Improving a Minibinder Against the Avd Protein, One Variant at a Time

The target is the Avd protein of a diversity-generating retroelement from Planctomycetota. Such retroelements introduce sequence variation into selected genes.

Target sequence: MMAEELKVIADFYDFMLWMIKHTEKFPRHHRYSLGLAIENRLQSILGLLLRAKYTRDKAPILSEANMELEALRFQIRLAKDLKVLPVKSHGHAAGLMQSIGSQIGGWAKRKA

The site is mostly helical. It mixes nonpolar residues (Met16, Leu17, Ile20, Leu36, Leu46, Leu50) with tyrosines (Tyr13, Tyr32, Tyr54), basic residues (Lys21, Arg28, Arg51, Lys53, Arg56) and the acidic Glu24 and Glu39.

The binder is a 64-residue chain with two helices joined by a short loop.

Starting design: MSEKSRTITRIYRFFGNLKRNFLKQVAKDVDPEEGRKAAKEYLKILEKLMERKVNRALEEEEEE

Predicted structure:
């Protein structure tokens, strides 16, 4: 059985790659502004999850990852509102982020 | 310098900043052996994504 921490990192990696394929398709005037900001947030969350994997006191790092995920939700919603991310793609992203958020929450509650 | 050359420079700066910030944080709050493992995983991912983004930007330069 795969460890829960490995699953959330794998799920987030897949989501990140899927999202980057969308930001690459943004019109140029959003690609290197909002698109890059989204990519920065994606990479920050990945870094937090990897640090949590290798740190005993995971709770503060995972709390920060949850806050970053919330900020990411707003950025992706903005992309939908600006019509550079299709509504269907936003819905899919929201579902994946909800699943990832639940997994981070579960990970944070487990005693090391 | 062209708009696309500025974009490529921005991409290198973007990934350079990510690498430096991650290594700084790991050095502060992760044991050295574990920190090397975390850095190995993170930097490999960043390098591949940087190459992908630079190649995309070069494609744009050729199109214009």
């Amino acid at each position: 059985m795969m460890a829960e921490e490995l699953k959330v990192i794998a799920d987030f990696y897949d989501f990140m790659l899927w999202m980057i394929k969308h930001t690459e398709k943004f019109p140029r005037h959003h690609r290197y502004s909002l698109g890059l900001a989204i990519e920065n947030r994606l990479q920050s969350i990945l870094g937090l999850l990897l640090r949590a994997k290798y740190t005993r006191d995971k709770a503060p790092i995972l709390s920060e990852a949850n806050m970053e995920l919330e900020a990411l939700r707003f950025q992706i919603r903005l992309a939908k509102d600006l019509k550079v991310l299709p509504v269907k793609s936003h819905g899919h992203a929201a579902g994946l982020m909800q699943s990832i958020g639940s997994q981070i929450g579960g990970w944070a509650k487990r005693k090391a | 310098m062209s708009e696309k050359s500025r974009t490529i420079t921005r991409i290198y700066r973007f990934f350079g900043n990510l690498k430096r910030n991650f290594l700084k944080q790991v050095a502060k709050d992760v044991d050295p052996e574990e920190g090397r493992k975390a850095a190995k995983e993170y930097l490999k991912i960043l390098e591949k994504l940087m190459e992908r983004k630079v190649n995309r930007a070069l494609e744009e330069e050729e199109e214009e």

Every structure and every binding result described here came from a model, not from an experiment. The starting design was the first baseline. Each variant was compared with the current baseline and replaced it only if predicted to bind more tightly.

1. The first variant carried E41D, in helix 2 of the binder. It was predicted to bind far more weakly, so the baseline stayed. Glu41 had packed on target Leu50 and Tyr54, formed a salt bridge with Lys53 and hydrogen-bonded to Tyr54. The variant's placement was too uncertain to read new contacts. Aspartate keeps the negative charge but is shorter, which may have mattered in this version of the binder; the contacts don't explain so large a drop.

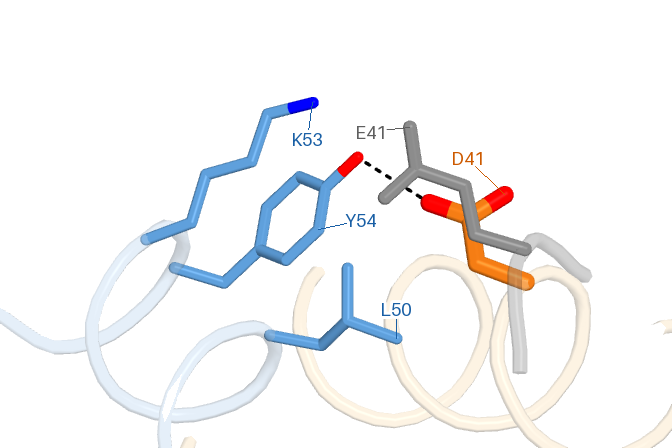
Close-up of E41D, with the old side chain in gray, the new one in orange, and target residues Leu50, Lys53 and Tyr54 in blue. In every panel, a dashed line is a polar contact in that particular model; the text goes by what most predictions agree on, which may be fewer bonds.

2. The next variant combined Y42K/L49R, both in helix 2. Predicted affinity fell sharply, and the baseline was kept. Tyr42 had packed on target Leu46, Gly47 and Leu50 and hydrogen-bonded to the backbone of Gln43, while Leu49 had packed on Met16 and Ile20. No reliable pose replaced these contacts. Both mutations put a positive charge among largely nonpolar neighbors, a likely cost, though the two effects can't be separated.

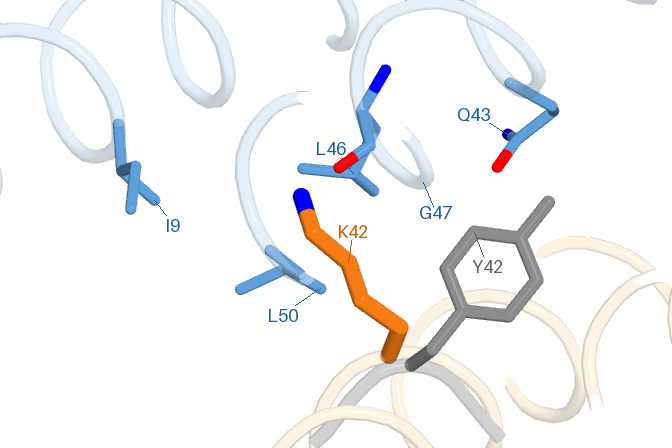
Close-up of Y42K, laid onto the baseline's pose, with target residues Gln43, Leu46, Gly47 and Leu50.

3. D29W changed the end of helix 1. The mutation was predicted to impair binding severely, and the baseline did not change. Asp29 had formed a salt bridge with target Arg51. Tryptophan is large and uncharged, so it cannot replace that pairing, which probably contributed to the loss. The model gave no trustworthy position for the new side chain.

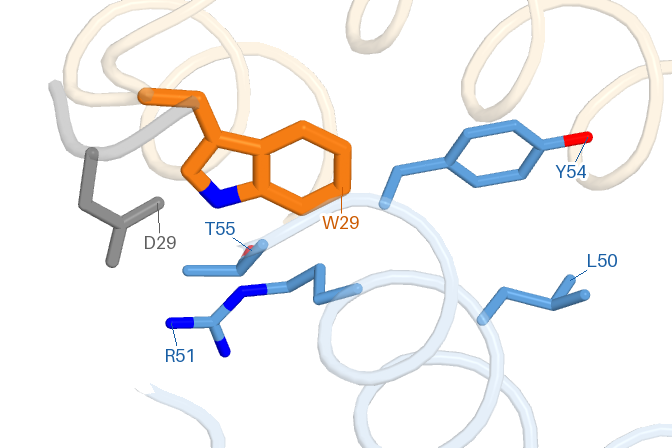
Close-up of D29W, laid onto the baseline's pose, with target residues Leu50, Arg51 and Tyr54.

4. Q25L, also in helix 1, came next. This variant was predicted to bind much more weakly and was set aside. Gln25 had packed on target Arg51. Leucine is similar in size but nonpolar, perhaps a poorer neighbor for a charged arginine. That is a modest reason for a large effect, and without a dependable pose the contacts leave the rest unexplained.

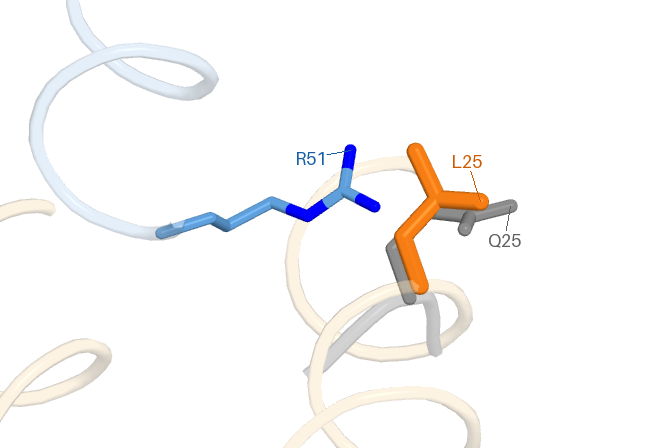
Close-up of Q25L, with target residue Arg51.

5. R56E reversed a charge toward the end of helix 2. Predicted affinity dropped by a large margin, leaving the baseline in place. Arg56 had hydrogen-bonded to the backbone of target Glu24, although it also sat near the like-charged Arg31. Glutamate would bring a negative charge close to Glu24, and that repulsion is a plausible cause. The variant's own contacts could not be resolved.

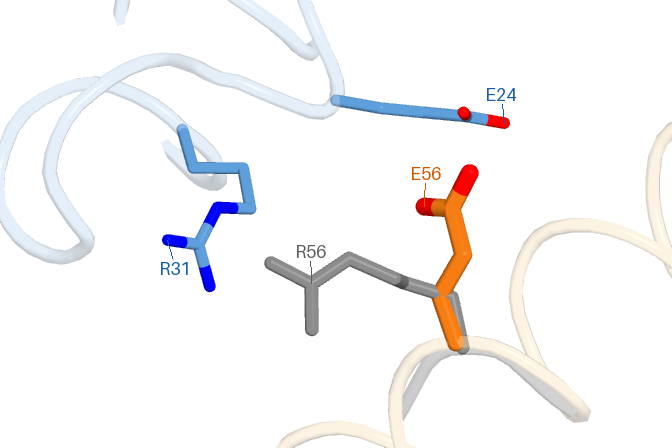
Close-up of R56E, laid onto the baseline's pose, with target residues Glu24 and Arg31.

6. R52E/A57S altered two helix 2 positions. Together they were predicted to impair binding greatly, and the baseline remained. Arg52 had formed a salt bridge with target Glu24, whereas Ala57 had only grazed Tyr32. Glutamate at position 52 would set two negative charges against each other, so it is the likelier source of harm, but the pair was not tested separately and its pose was unclear.

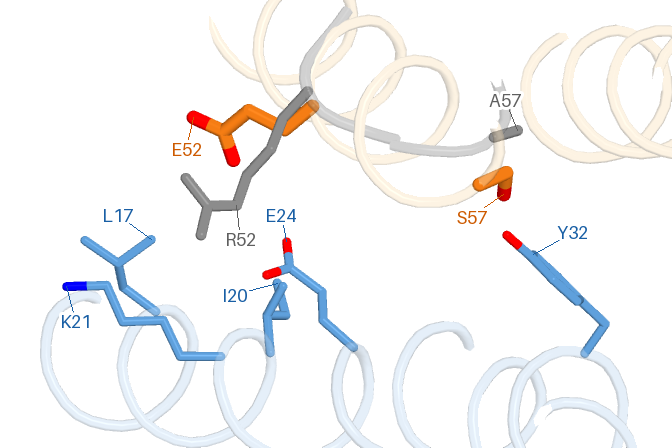
Close-up of R52E/A57S, laid onto the baseline's pose, with target residues Lys21, Glu24 and Tyr32.

7. A38K replaced a small residue in helix 2. The variant was predicted to bind far less tightly, so the baseline carried on. Ala38 had packed on target Tyr54. Lysine is much longer and charged, and may not fit where a small nonpolar side chain had sat. No firm placement was available to test that idea.

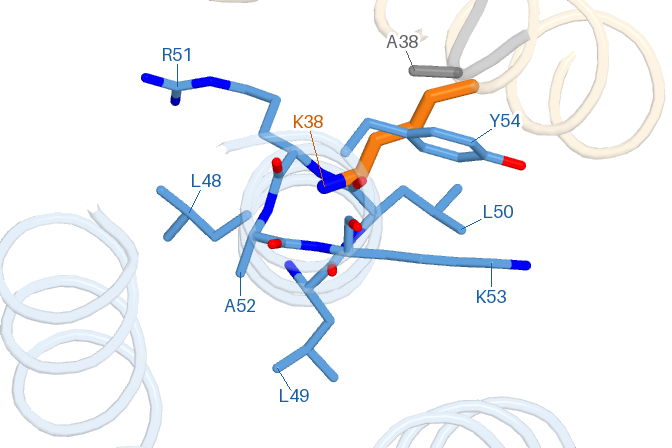
Close-up of A38K, laid onto the baseline's pose, with target residues Leu50, Arg51, Lys53 and Tyr54.

8. K53Y was made in helix 2. Predicted binding weakened greatly, and the mutation was not carried forward. Lys53 had packed on target Leu36 and formed a salt bridge with Glu39. Tyrosine could in principle pack on a leucine, but it has no positive charge for Glu39, which may be why the exchange was costly. The modelled complex was too uncertain to show what tyrosine touched.

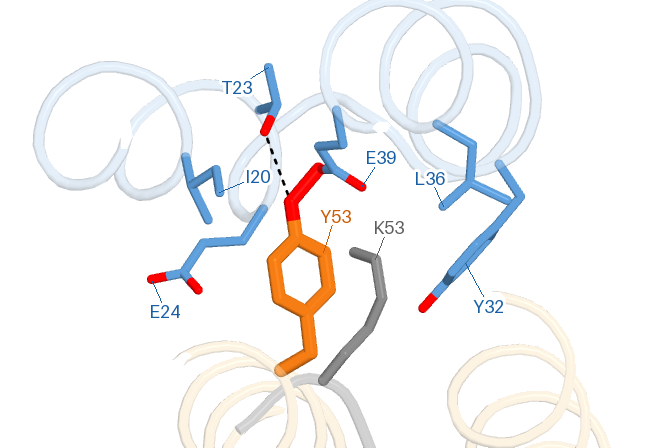
Close-up of K53Y, with target residues Glu24, Leu36 and Glu39.

9. R10E/A57P touched both helices. This pair was predicted to bind much more weakly, and the baseline held. Arg10, in helix 1, had packed on target Leu36; Ala57, in helix 2, had made only slight contact with Tyr32. Proline generally disfavors helices, so it may have disturbed helix 2, but the charge reversal at position 10 could also have contributed. No clear pose emerged to decide between them.

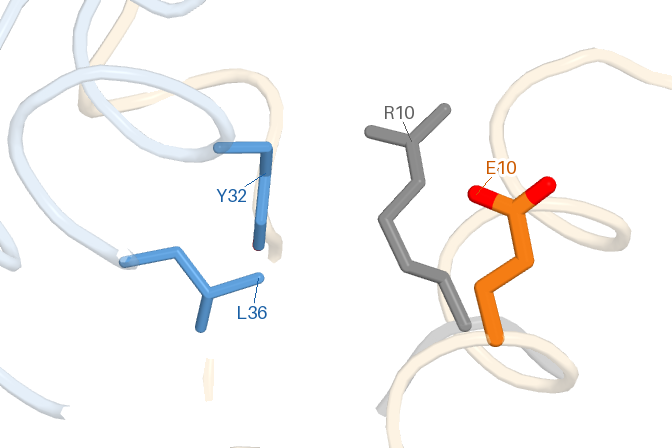
Close-up of R10E, laid onto the baseline's pose, with target residues Tyr32 and Leu36.

10. K37L changed a helix 2 residue. It was predicted to improve binding, and the variant became the new baseline. Lys37 had packed on target Tyr54, and Leu37 packed on the same residue. The partner was unchanged, so the gain probably reflects the chemistry of the contact: a nonpolar side chain suits an aromatic ring and has no charge to bury. As the only mutation here, K37L can take the credit.

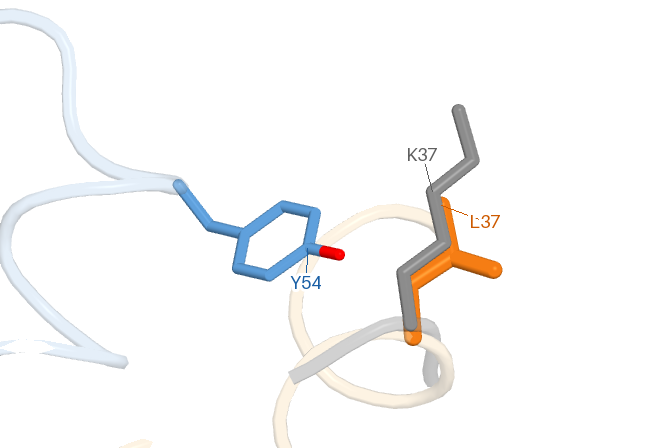
Close-up of K37L, with target residue Tyr54.

11. R52K/E60S was built on the new baseline, again in helix 2. Predicted affinity fell steeply, and K37L remained the baseline. Arg52 had formed a salt bridge with target Glu24. Glu60 had paired with Arg28 and Arg31 and hydrogen-bonded to Tyr32. Lysine preserves the charge at position 52, while serine removes it at position 60, so E60S is the likelier culprit. That is only an inference, since the mutations came together and no confident contacts were seen.

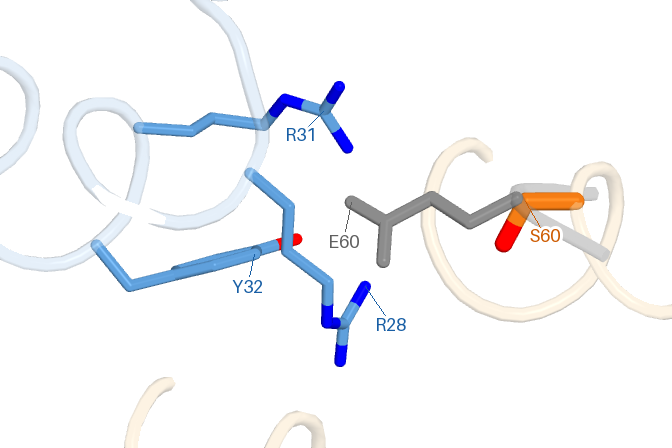
Close-up of E60S, laid onto the baseline's pose, with target residues Arg28, Arg31 and Tyr32.

12. I11W/V26D changed two helix 1 positions. The variant was predicted to bind far more weakly and was dropped. Ile11 had packed on target Tyr32 and Val26 on Arg51. Tryptophan is considerably bulkier than isoleucine and may have been hard to accommodate. An aspartate near Arg51 might have been expected to help, so the contacts don't settle which mutation did the damage, and the new pose was unreliable.

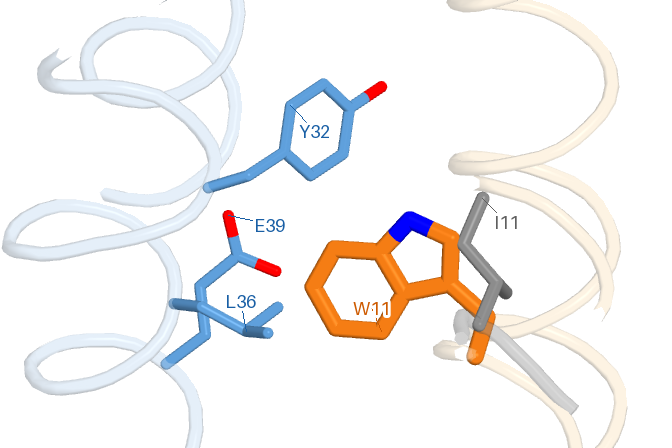
Close-up of I11W, laid onto the baseline's pose, with target residues Tyr32, Leu36 and Glu39.

13. E3K/F22Y also fell in helix 1. Binding was predicted to be greatly impaired, and the baseline did not move. Here the contacts could be read. Tyr22 kept the packing of Phe22 on target Gly47 and Arg51 and added a hydrogen bond to the backbone of Gly47. At position 3, the salt bridge between Glu3 and Arg28 disappeared, and lysine would repel that arginine, a probable cost. Contacts from the binder's Phe14, Val30 and Arg56 were also lost.

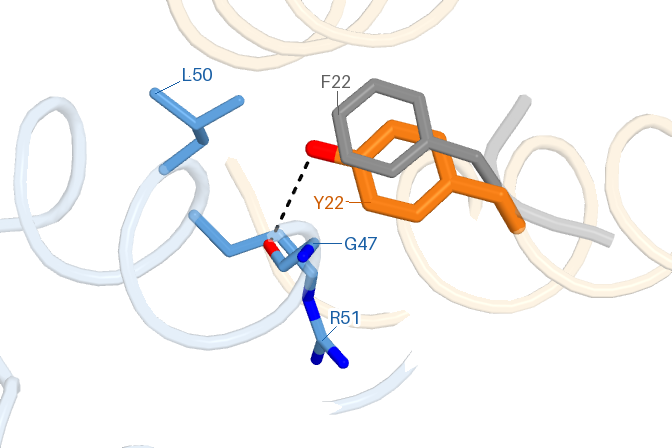
Close-up of F22Y, with target residues Gly47, Leu50 and Arg51.

14. F15Y/V30M paired a helix 1 residue with one in the loop. Predicted affinity rose by a large margin, and the double variant became the baseline. Phe15 had made no lasting contact with the target, and Tyr15 only brushed Gln43. Val30 had packed on Tyr54; Met30 packed on both Tyr54 and Arg51. Methionine's greater length may explain that wider reach. Elsewhere, Tyr42 gained a hydrogen bond to Gln43 and Lys53 a salt bridge with Glu24, while Thr7 lost its packing on Tyr32. The gain belongs to the pair, because neither mutation was tried alone.

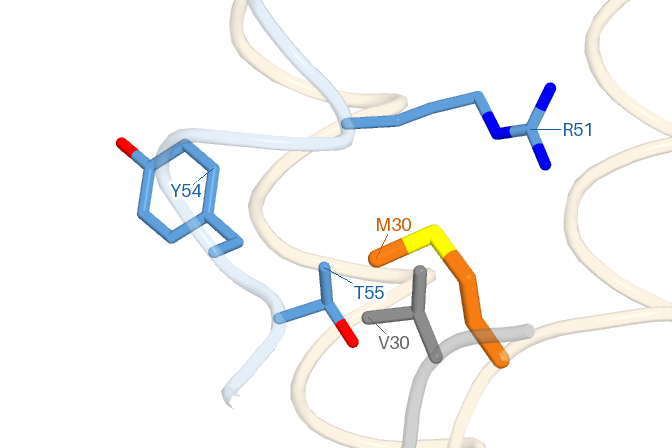
Close-up of V30M, with target residues Arg51, Tyr54 and Thr55.

15. E34V sat near the start of helix 2. The variant was predicted to bind far more weakly, so the baseline was unchanged. Glu34 had packed on target Tyr54. Valine is nonpolar but shorter and uncharged, and may have covered the ring less well. The recorded contact does not fully explain such a large loss, and the new arrangement could not be modelled with confidence.

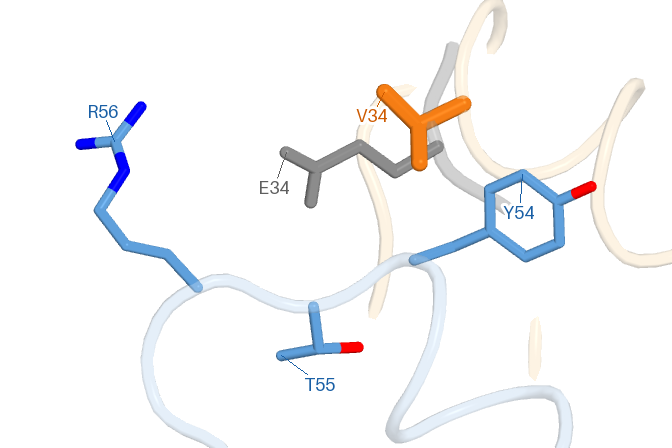
Close-up of E34V, with target residues Tyr54, Thr55 and Arg56.

16. E3A/F14W returned to helix 1. It was predicted to bind more weakly, by a clear margin, and the baseline stayed. Ala3 no longer touched the target, ending the salt bridge with Arg28. Trp14 gained a hydrogen bond to Asn40 but gave up the packing of Phe14 on Leu36, Glu39 and Asn40. Leu49 regained packing on Met16 and Ile20, evidently without making up the difference. The missing charge at position 3 probably contributed, although F14W may have done so too.

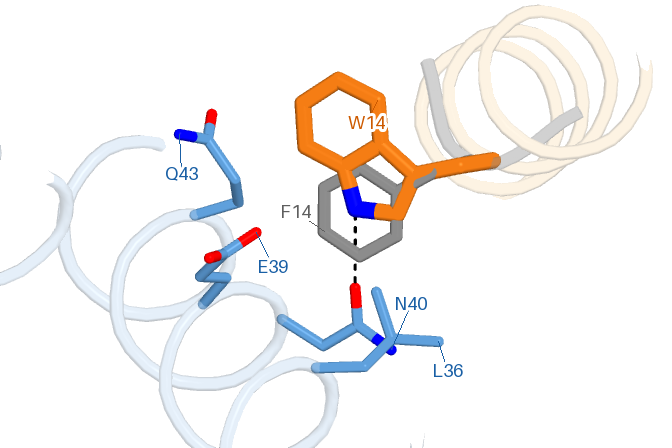
Close-up of F14W, with target residues Leu36, Glu39, Asn40 and Gln43.

17. E41D/R56K combined two helix 2 mutations. Predicted affinity was essentially unchanged, so the baseline was retained. Asp41 kept the salt bridge with target Lys53, the hydrogen bond to Tyr54 and the packing on Leu50. Lys56 still packed on Glu24 but lost the salt bridge Arg56 had made. Both mutations preserved charge, which may be why the pair was tolerated. E41D had fared badly in the starting design, so its effect seems to depend on the rest of the binder.

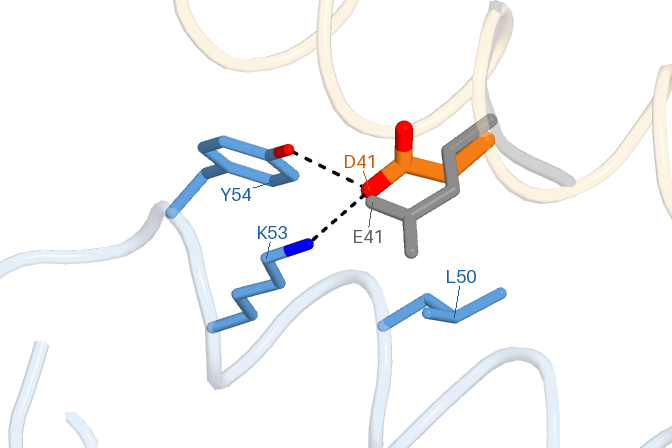
Close-up of E41D, with target residues Leu50, Lys53 and Tyr54.

The best design overall was the variant carrying F15Y, V30M and K37L. It was predicted to bind far more tightly than the starting design.

Final design: MSEKSRTITRIYRFYGNLKRNFLKQVAKDMDPEEGRLAAKEYLKILEKLMERKVNRALEEEEEE

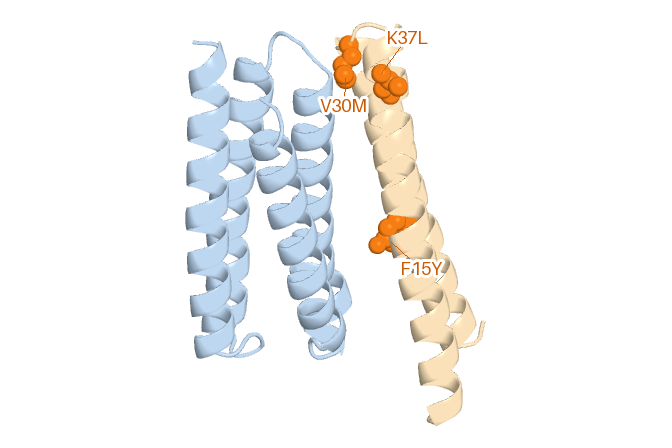
The whole final complex, with the target in pale blue, the binder in pale orange, and the side chains that differ from the start as orange spheres.

What this target wants from a binder, as far as the predictions show, is matched charge around a nonpolar core. They favor acidic side chains at binder positions 3, 29 and 41, facing target Arg28, Arg51 and Lys53. Replacing Asp29 was costly, and both variants that lost Glu3 did worse, though each carried a second mutation. At position 41, aspartate was tolerated only in the later baseline and alongside R56K.

Basic side chains are favored at positions 52, 53 and 56, near target Glu24 and Glu39. R56E and K53Y were both predicted to be harmful, while lysine at position 56 was accepted as part of a pair. The evidence at position 52 comes only from double variants.

Around target Tyr54, the predictions favor leucine at position 37, a small residue at 38 and glutamate at 34, so a nonpolar side chain is not a cure-all there. Methionine at position 30 looks promising, but its benefit was never separated from that of F15Y. Tyr42, Leu49 and Phe14 are best kept, with the caution that each was changed only alongside another mutation.

The main things to avoid are reversed charges beside Glu24, the loss of acidic partners for the target's arginines, and long charged side chains where small or nonpolar ones already pack.